A tryptophan, set in a loop beside a helix, is the most distinctive residue of this site on an ArsR family transcriptional regulator from Agrobacterium. The binder is a nanobody, whose three variable loops are CDR1, CDR2 and CDR3.

Target: MVVVENNLKLQVEASARLLSIMSNSSRIHVLRLLTQREWDVNSLAQHVNLSQSALSQHLKKMRDAKLVEWRQQAQTRYYHCQSNAVLKILDAIADLPYVHHHGVSGADVSHRNTFPL

Starting nanobody: QVQLVESGGGLVQAGGSLRLSCAVSGRTFDIDALGWFRQAPGKEREFVAGIGVILGRTYVADSAKGRFTISRDNAKNSVYLQMDSLKPEDTALYYCAARDIFLGGRRTEPEAYDYWGQGTQVTVSS

Nothing here is measured at the bench; structures and binding effects alike are computed. Numbering runs sequentially along each chain, without an antibody scheme. Mutations are always in the nanobody, and each variant is compared with its parent, the best design so far.

Problem 1. L55R/R106P adds a positive charge to CDR2 and replaces one in CDR3 with proline. The starting design cannot be placed reliably on the target, so the contacts of Leu55 and Arg106 are unknown. Does the pair help or hurt predicted binding?

Solution. It hurts, and the starting design remains the parent. The variant's placement is also uncertain, leaving no contacts to explain the decline.

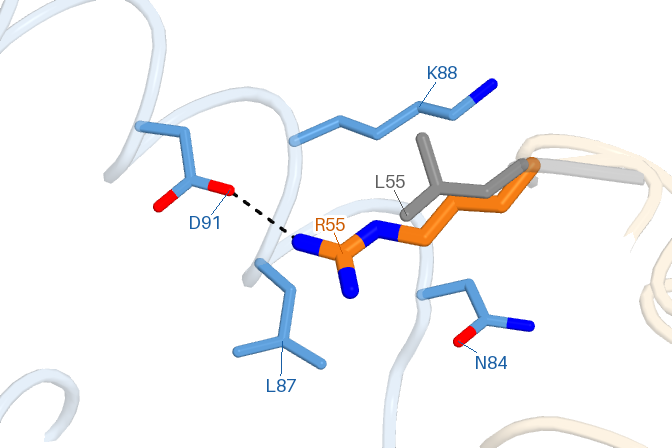
L55R near target Asn84, Leu87, Lys88 and Asp91 (blue), old side chain gray and new orange, with the old binder overlaid on the new pose. Only one of the repeated predictions is pictured each time, with dashes for its possible hydrogen bonds; only those that persist from model to model count as bonds in the text.

Problem 2. F29D replaces CDR1's aromatic Phe29, whose contacts are likewise unknown, with a small acid. True or false: predicted binding changes very little.

Solution. False; it improves greatly. The nanobody now adopts a well-defined pose, with Asp29 forming a salt bridge to target Arg37 and resting against target Trp39. The charge pair probably anchors CDR1 in a way phenylalanine cannot. F29D is carried forward.

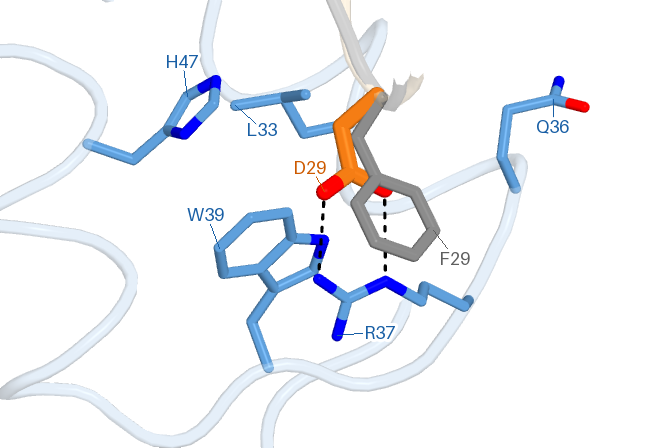
F29D with target Leu33, Gln36, Arg37, Trp39 and His47.

Problem 3. In the parent, CDR1's Asp30 hydrogen-bonds to target His29 and His47 and lies against the latter, while CDR2's Arg57 forms a salt bridge with target Asp91. Is predicted binding diminished in the D30S/R57V variant?

Solution. Yes, severely. No reliable pose remains. Removing polar links from two loops probably unseats the nanobody, though this variant cannot apportion the blame.

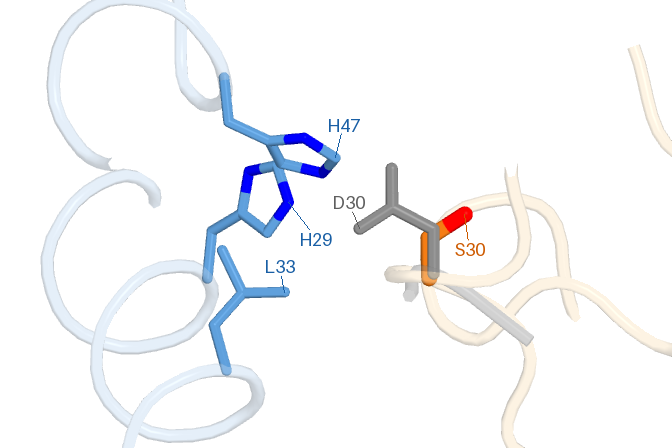
D30S overlaid on the parent's pose, with target His29, Leu33 and His47.

Problem 4. Gly105 in CDR3 shares a backbone-to-backbone hydrogen bond with target Leu96. Is G105I expected to be affinity-enhancing or affinity-reducing?

Solution. It is expected to be reducing. Ile105 loses the bond and only grazes target Leu96 and Tyr98. The nanobody shifts, its Gly104 gaining a backbone bond with target Tyr98 while its Phe102 leaves target His29. A bulky, branched residue may fit poorly where the two backbones meet.

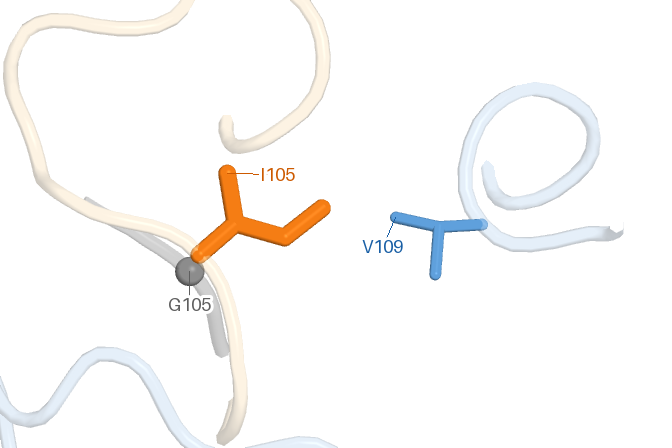
G105I near target Val109, with the old binder overlaid on the new pose.

Problem 5. The parent's Asp29 pairs with target Arg37 and touches target Trp39. Is the interaction likely to be reinforced by D29S, which leaves a small, neutral, polar side chain?

Solution. No, it is likely undermined. Ser29 still touches Trp39, but the salt bridge is gone, the pose moves, and nanobody Arg107 loses its hydrogen bond to the backbone of target Asp91. Polarity alone seems a poor substitute for charge here.

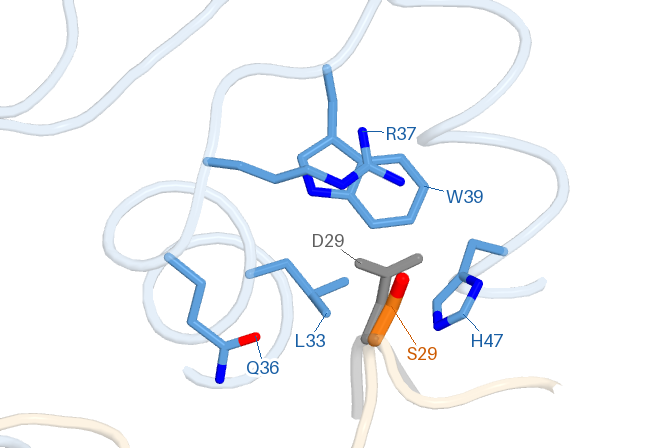
D29S with target Leu33, Gln36, Arg37, Trp39 and His47, the old binder overlaid on the new pose.

Problem 6. R57K/A112S alters CDR2's Arg57, the partner of target Asp91, and CDR3's Ala112, which has no lasting contact with the target. Does it help or hurt predicted binding?

Solution. It helps. Lys57 keeps the salt bridge, Ser112 stays off the interface, and a shift in pose brings nanobody Ile101 against target His29. That added packing may contribute, but neither mutation can be credited alone. Both join F29D in the parent.

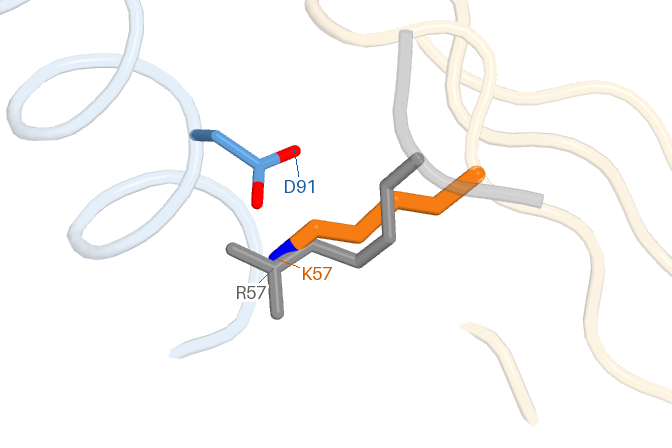
R57K beside target Asp91.

Problem 7. Ile54 in CDR2 nestles among target Arg32, Leu87, Leu90 and Asp91, while CDR3's Gly105 bonds to the backbone of target Leu96. True or false: I54L/G105V changes predicted binding very little.

Solution. False; it deteriorates. Both positions keep their contacts, with Leu54 also reaching target Gln36 and Val105 target Tyr98. However, nanobody Arg106 leaves target Pro97, and nanobody Arg107 releases the backbone of target Asp91. As with G105I, branching at 105 may disturb CDR3, although Leu54 could share responsibility.

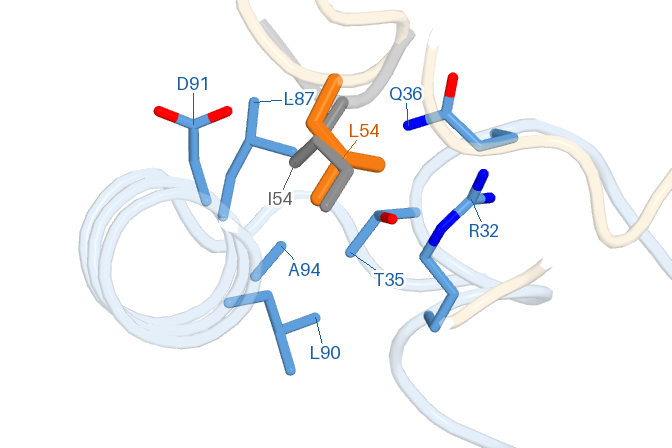
I54L among target Arg32, Thr35, Gln36, Leu87, Leu90, Asp91 and Ala94.

Problem 8. Pro110 in CDR3 makes no persistent contact with the target. Is predicted binding diminished in the P110E variant?

Solution. No, it is about the same, and the parent stays. Glu110 also finds no steady partner, which may be why the charge is tolerated. Elsewhere, nanobody Tyr59 gains a hydrogen bond to target Asp95, while nanobody Arg107 loses its bond to the backbone of target Asp91.

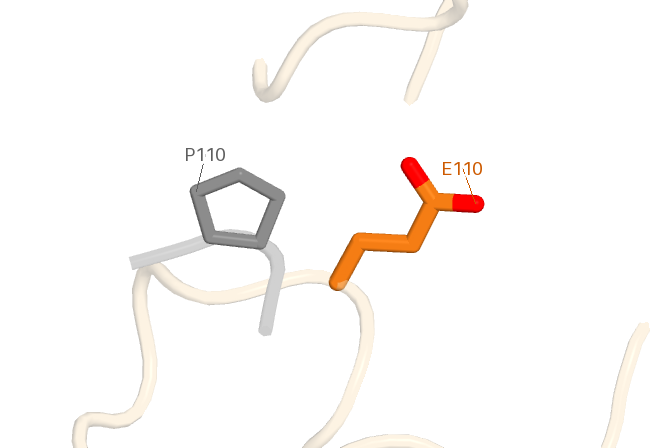
P110E, with no target residue near enough to draw.

Problem 9. Nanobody Asp30 hydrogen-bonds to target His29 and His47. Is D30N, which turns the acid into a similarly sized amide, expected to enhance or reduce affinity?

Solution. It is expected to reduce it sharply, and the nanobody no longer docks convincingly. Asparagine removes the charge and replaces an accepting oxygen with a hydrogen-bond donor. The two histidines probably favor a carboxylate, which can accept bonds from both.

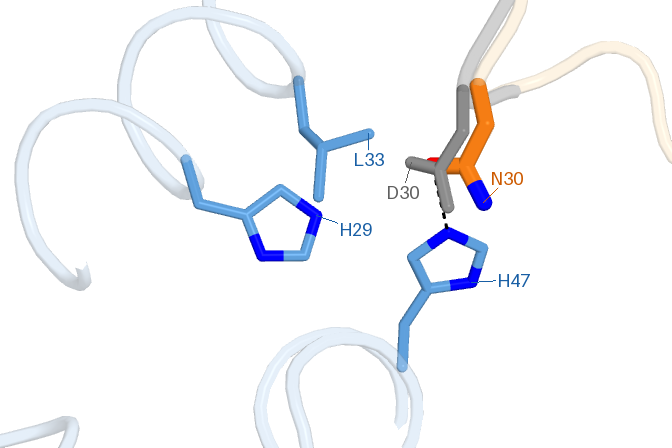
D30N with target His29, Leu33 and His47.

Problem 10. CDR1's Arg27 lies against target His47 and hydrogen-bonds to its backbone, whereas CDR3's Ser112 has no regular target partner. Is the interaction likely to be reinforced by R27K/S112P?

Solution. No, it is predicted to be badly undermined, with no dependable pose. Lysine may lack arginine's reach and bonding geometry, or proline may distort the base of CDR3. The two effects cannot be separated here.

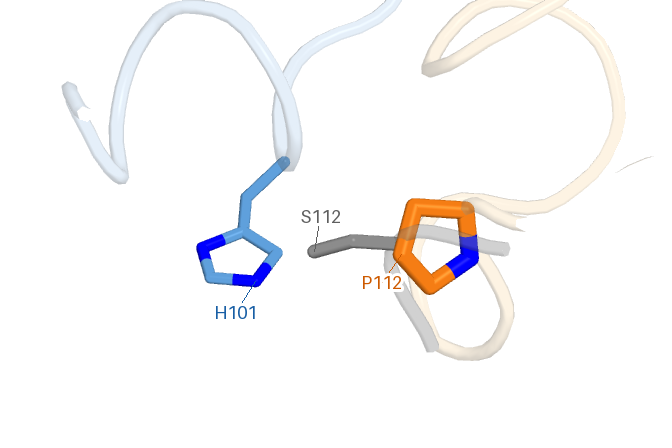
S112P near target His101.

Problem 11. D29H/Y113R replaces Asp29, which engages target Arg37 and Trp39, and CDR3's Tyr113, which has no stable target contact. Does it help or hurt predicted binding?

Solution. It hurts greatly, and the placement becomes uncertain. Histidine offers Arg37 no negative charge, a plausible cause given D29S, but the new arginine at 113 may also matter.

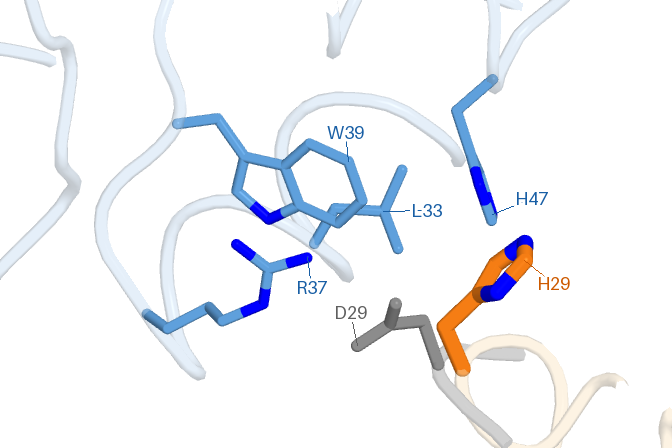
D29H overlaid on the parent's pose, with target Leu33, Arg37, Trp39 and His47.

Problem 12. D29F/I54L returns phenylalanine to the position paired with target Arg37 and reshapes Ile54, which sits against target Arg32, Leu87, Leu90 and Asp91. True or false: predicted binding changes very little.

Solution. False; it deteriorates steeply. Phe29 touches target Arg37 and Trp39 without a salt bridge, Leu54 adds target Gln36 to its neighbors, and the pose shifts, parting nanobody Arg106 from target Pro97. Since I54L also appears in the less damaging I54L/G105V, the lost charge is the likelier main cause.

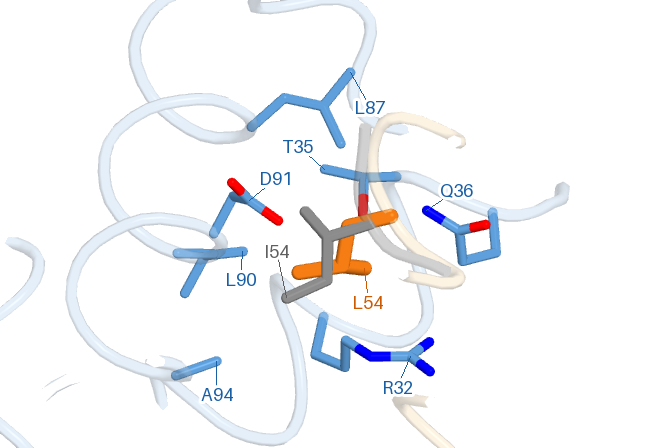
I54L beside target Arg32, Thr35, Gln36, Leu87, Leu90, Asp91 and Ala94.

Problem 13. Nanobody Arg27 bonds to the backbone of target His47, and CDR2's Leu55 rests on target Leu87 and Asp91. Is predicted binding diminished in the R27M/L55D variant?

Solution. Yes, drastically, and no trustworthy pose emerges. Methionine cannot donate arginine's side-chain hydrogen bond, while Asp55 would face a greasy leucine and another acid. Either mismatch could be responsible.

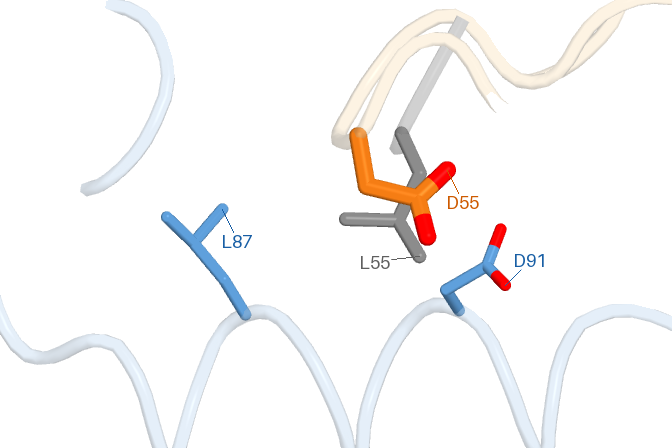
L55D with target Leu87 and Asp91.

Problem 14. D30S, now on its own, shortens the CDR1 residue that links target His29 and His47. Is it expected to be affinity-enhancing or affinity-reducing?

Solution. It is expected to be strongly reducing, again without a settled pose. This mutation could therefore account for the D30S/R57V result by itself. With both serine and asparagine faring so poorly, the carboxylate appears to be what matters.

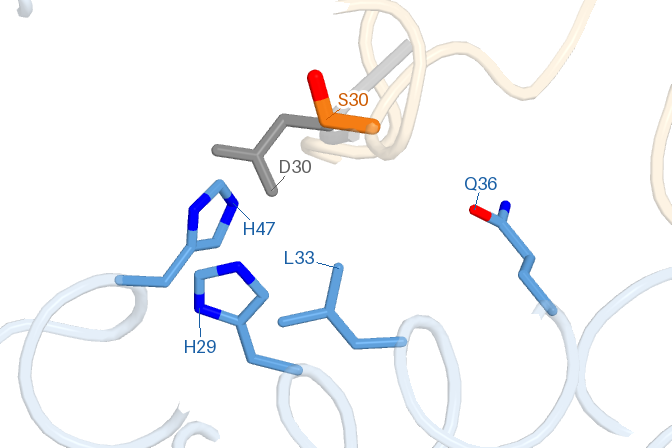
D30S with target His29, Leu33, Gln36 and His47.

Problem 15. Ile31 in CDR1 hydrogen-bonds through its backbone to target Arg32. Is the interaction likely to be reinforced by I31P?

Solution. No, the modelled interaction is heavily undermined. Pro31 keeps that bond, but the pose moves. Nanobody Asp29 trades target Arg37 and Trp39 for a hydrogen bond to target His47, and nanobody Asp30 loses target His29. Proline's constrained backbone probably turns the neighboring acids away from their best partners.

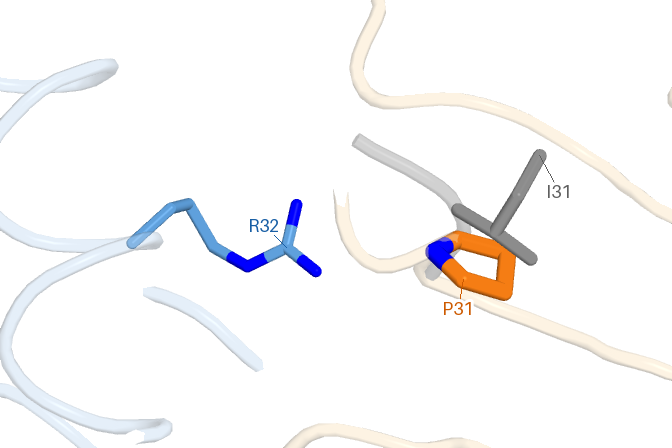
I31P beside target Arg32.

Problem 16. D29L/D32G removes two CDR1 acids: Asp29, which contacts target Arg37 and Trp39, and Asp32, which merely brushes target Arg32 and Ala94. Does it help or hurt predicted binding?

Solution. It hurts badly, leaving no clear pose. Leucine cannot form the salt bridge, which fits the other results at position 29, though glycine may also loosen the loop.

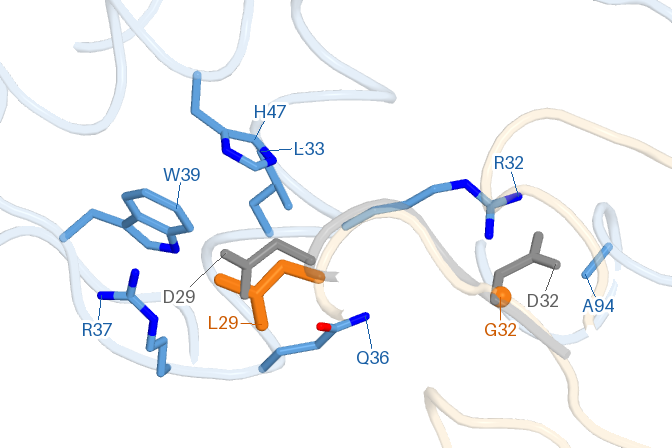
D29L/D32G with target Arg32, Leu33, Gln36, Arg37, Trp39, His47 and Ala94.

Problem 17. Leu55 in CDR2 lies against target Leu87 and Asp91. True or false: L55I changes predicted binding very little.

Solution. True, and the parent is retained. Ile55 touches the same residues, although the pose shifts and nanobody Arg107 lets go of the backbone of target Asp91. This patch of helix seems to accept either hydrophobic shape.

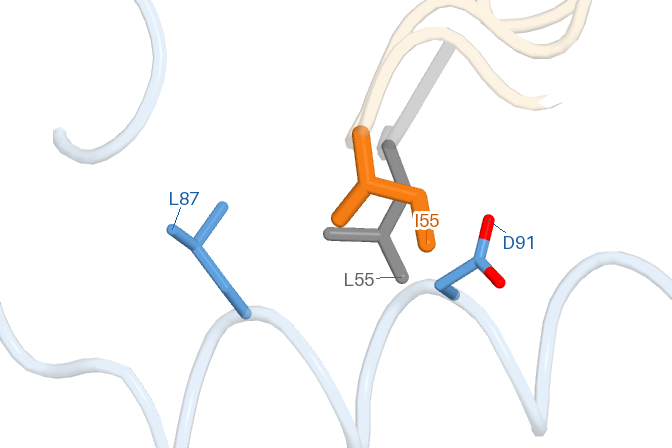
L55I with target Leu87 and Asp91.

Problem 18. Arg99 in CDR3 donates a hydrogen bond to the backbone of target Ala94. Is predicted binding diminished in the R99K variant?

Solution. No; it is enhanced, and R99K is kept. Lys99 preserves the bond, while nanobody Ile101 leaves target His29 and nanobody Arg107 loses its bond to the backbone of target Asp91. The slimmer lysine may fit more easily, but the contacts do not explain the gain.

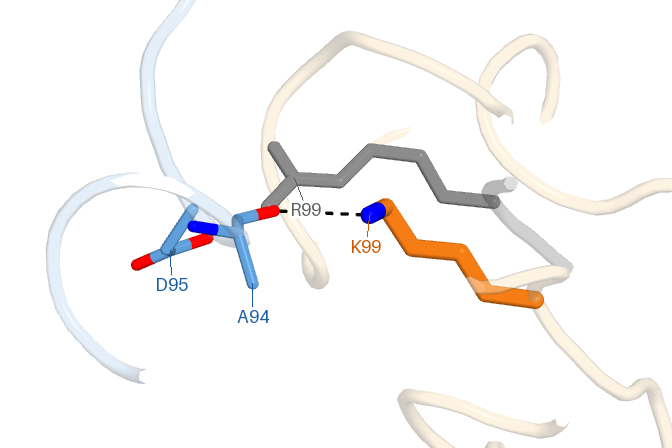
R99K with target Ala94 and Asp95.

The best design overall is F29D/R57K/R99K/A112S, with a confidently modelled interface and far better predicted binding than the start.

Final nanobody: QVQLVESGGGLVQAGGSLRLSCAVSGRTDDIDALGWFRQAPGKEREFVAGIGVILGKTYVADSAKGRFTISRDNAKNSVYLQMDSLKPEDTALYYCAAKDIFLGGRRTEPESYDYWGQGTQVTVSS

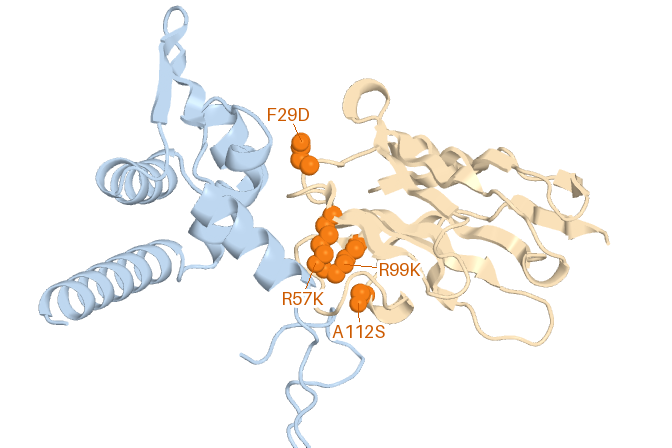
The final complex, target pale blue and nanobody pale orange, with the side chains changed from the start as orange spheres.

Above all, the predictions favor two acids in CDR1: Asp29 to pair with target Arg37 beside Trp39, and Asp30 to link target His29 and His47. The neighboring Ile31 offers its backbone to target Arg32. In CDR2 they favor hydrophobic side chains against the target helix bearing Leu87, Leu90 and Asp91, with isoleucine at 54 and leucine or isoleucine at 55. Lysine suits position 57, near target Asp91, though it is tested only together with Ser112.

In CDR3, the favored design has Lys99 and Gly105 bonding to the target backbone at Ala94 and Leu96. Its Ile101, Phe102 and Arg106 lie against target Arg32, His29 and Pro97 respectively. Its Arg107 forms a salt bridge with target Asp91 and contacts target Asp95, while the bond to the Asp91 backbone appears dispensable.

The predictions argue against neutral residues at 29 or 30, proline at 31 and branched bulk at 105. Replacing Arg27 or putting an acid at 55 also looks risky, although that evidence comes only from paired mutations.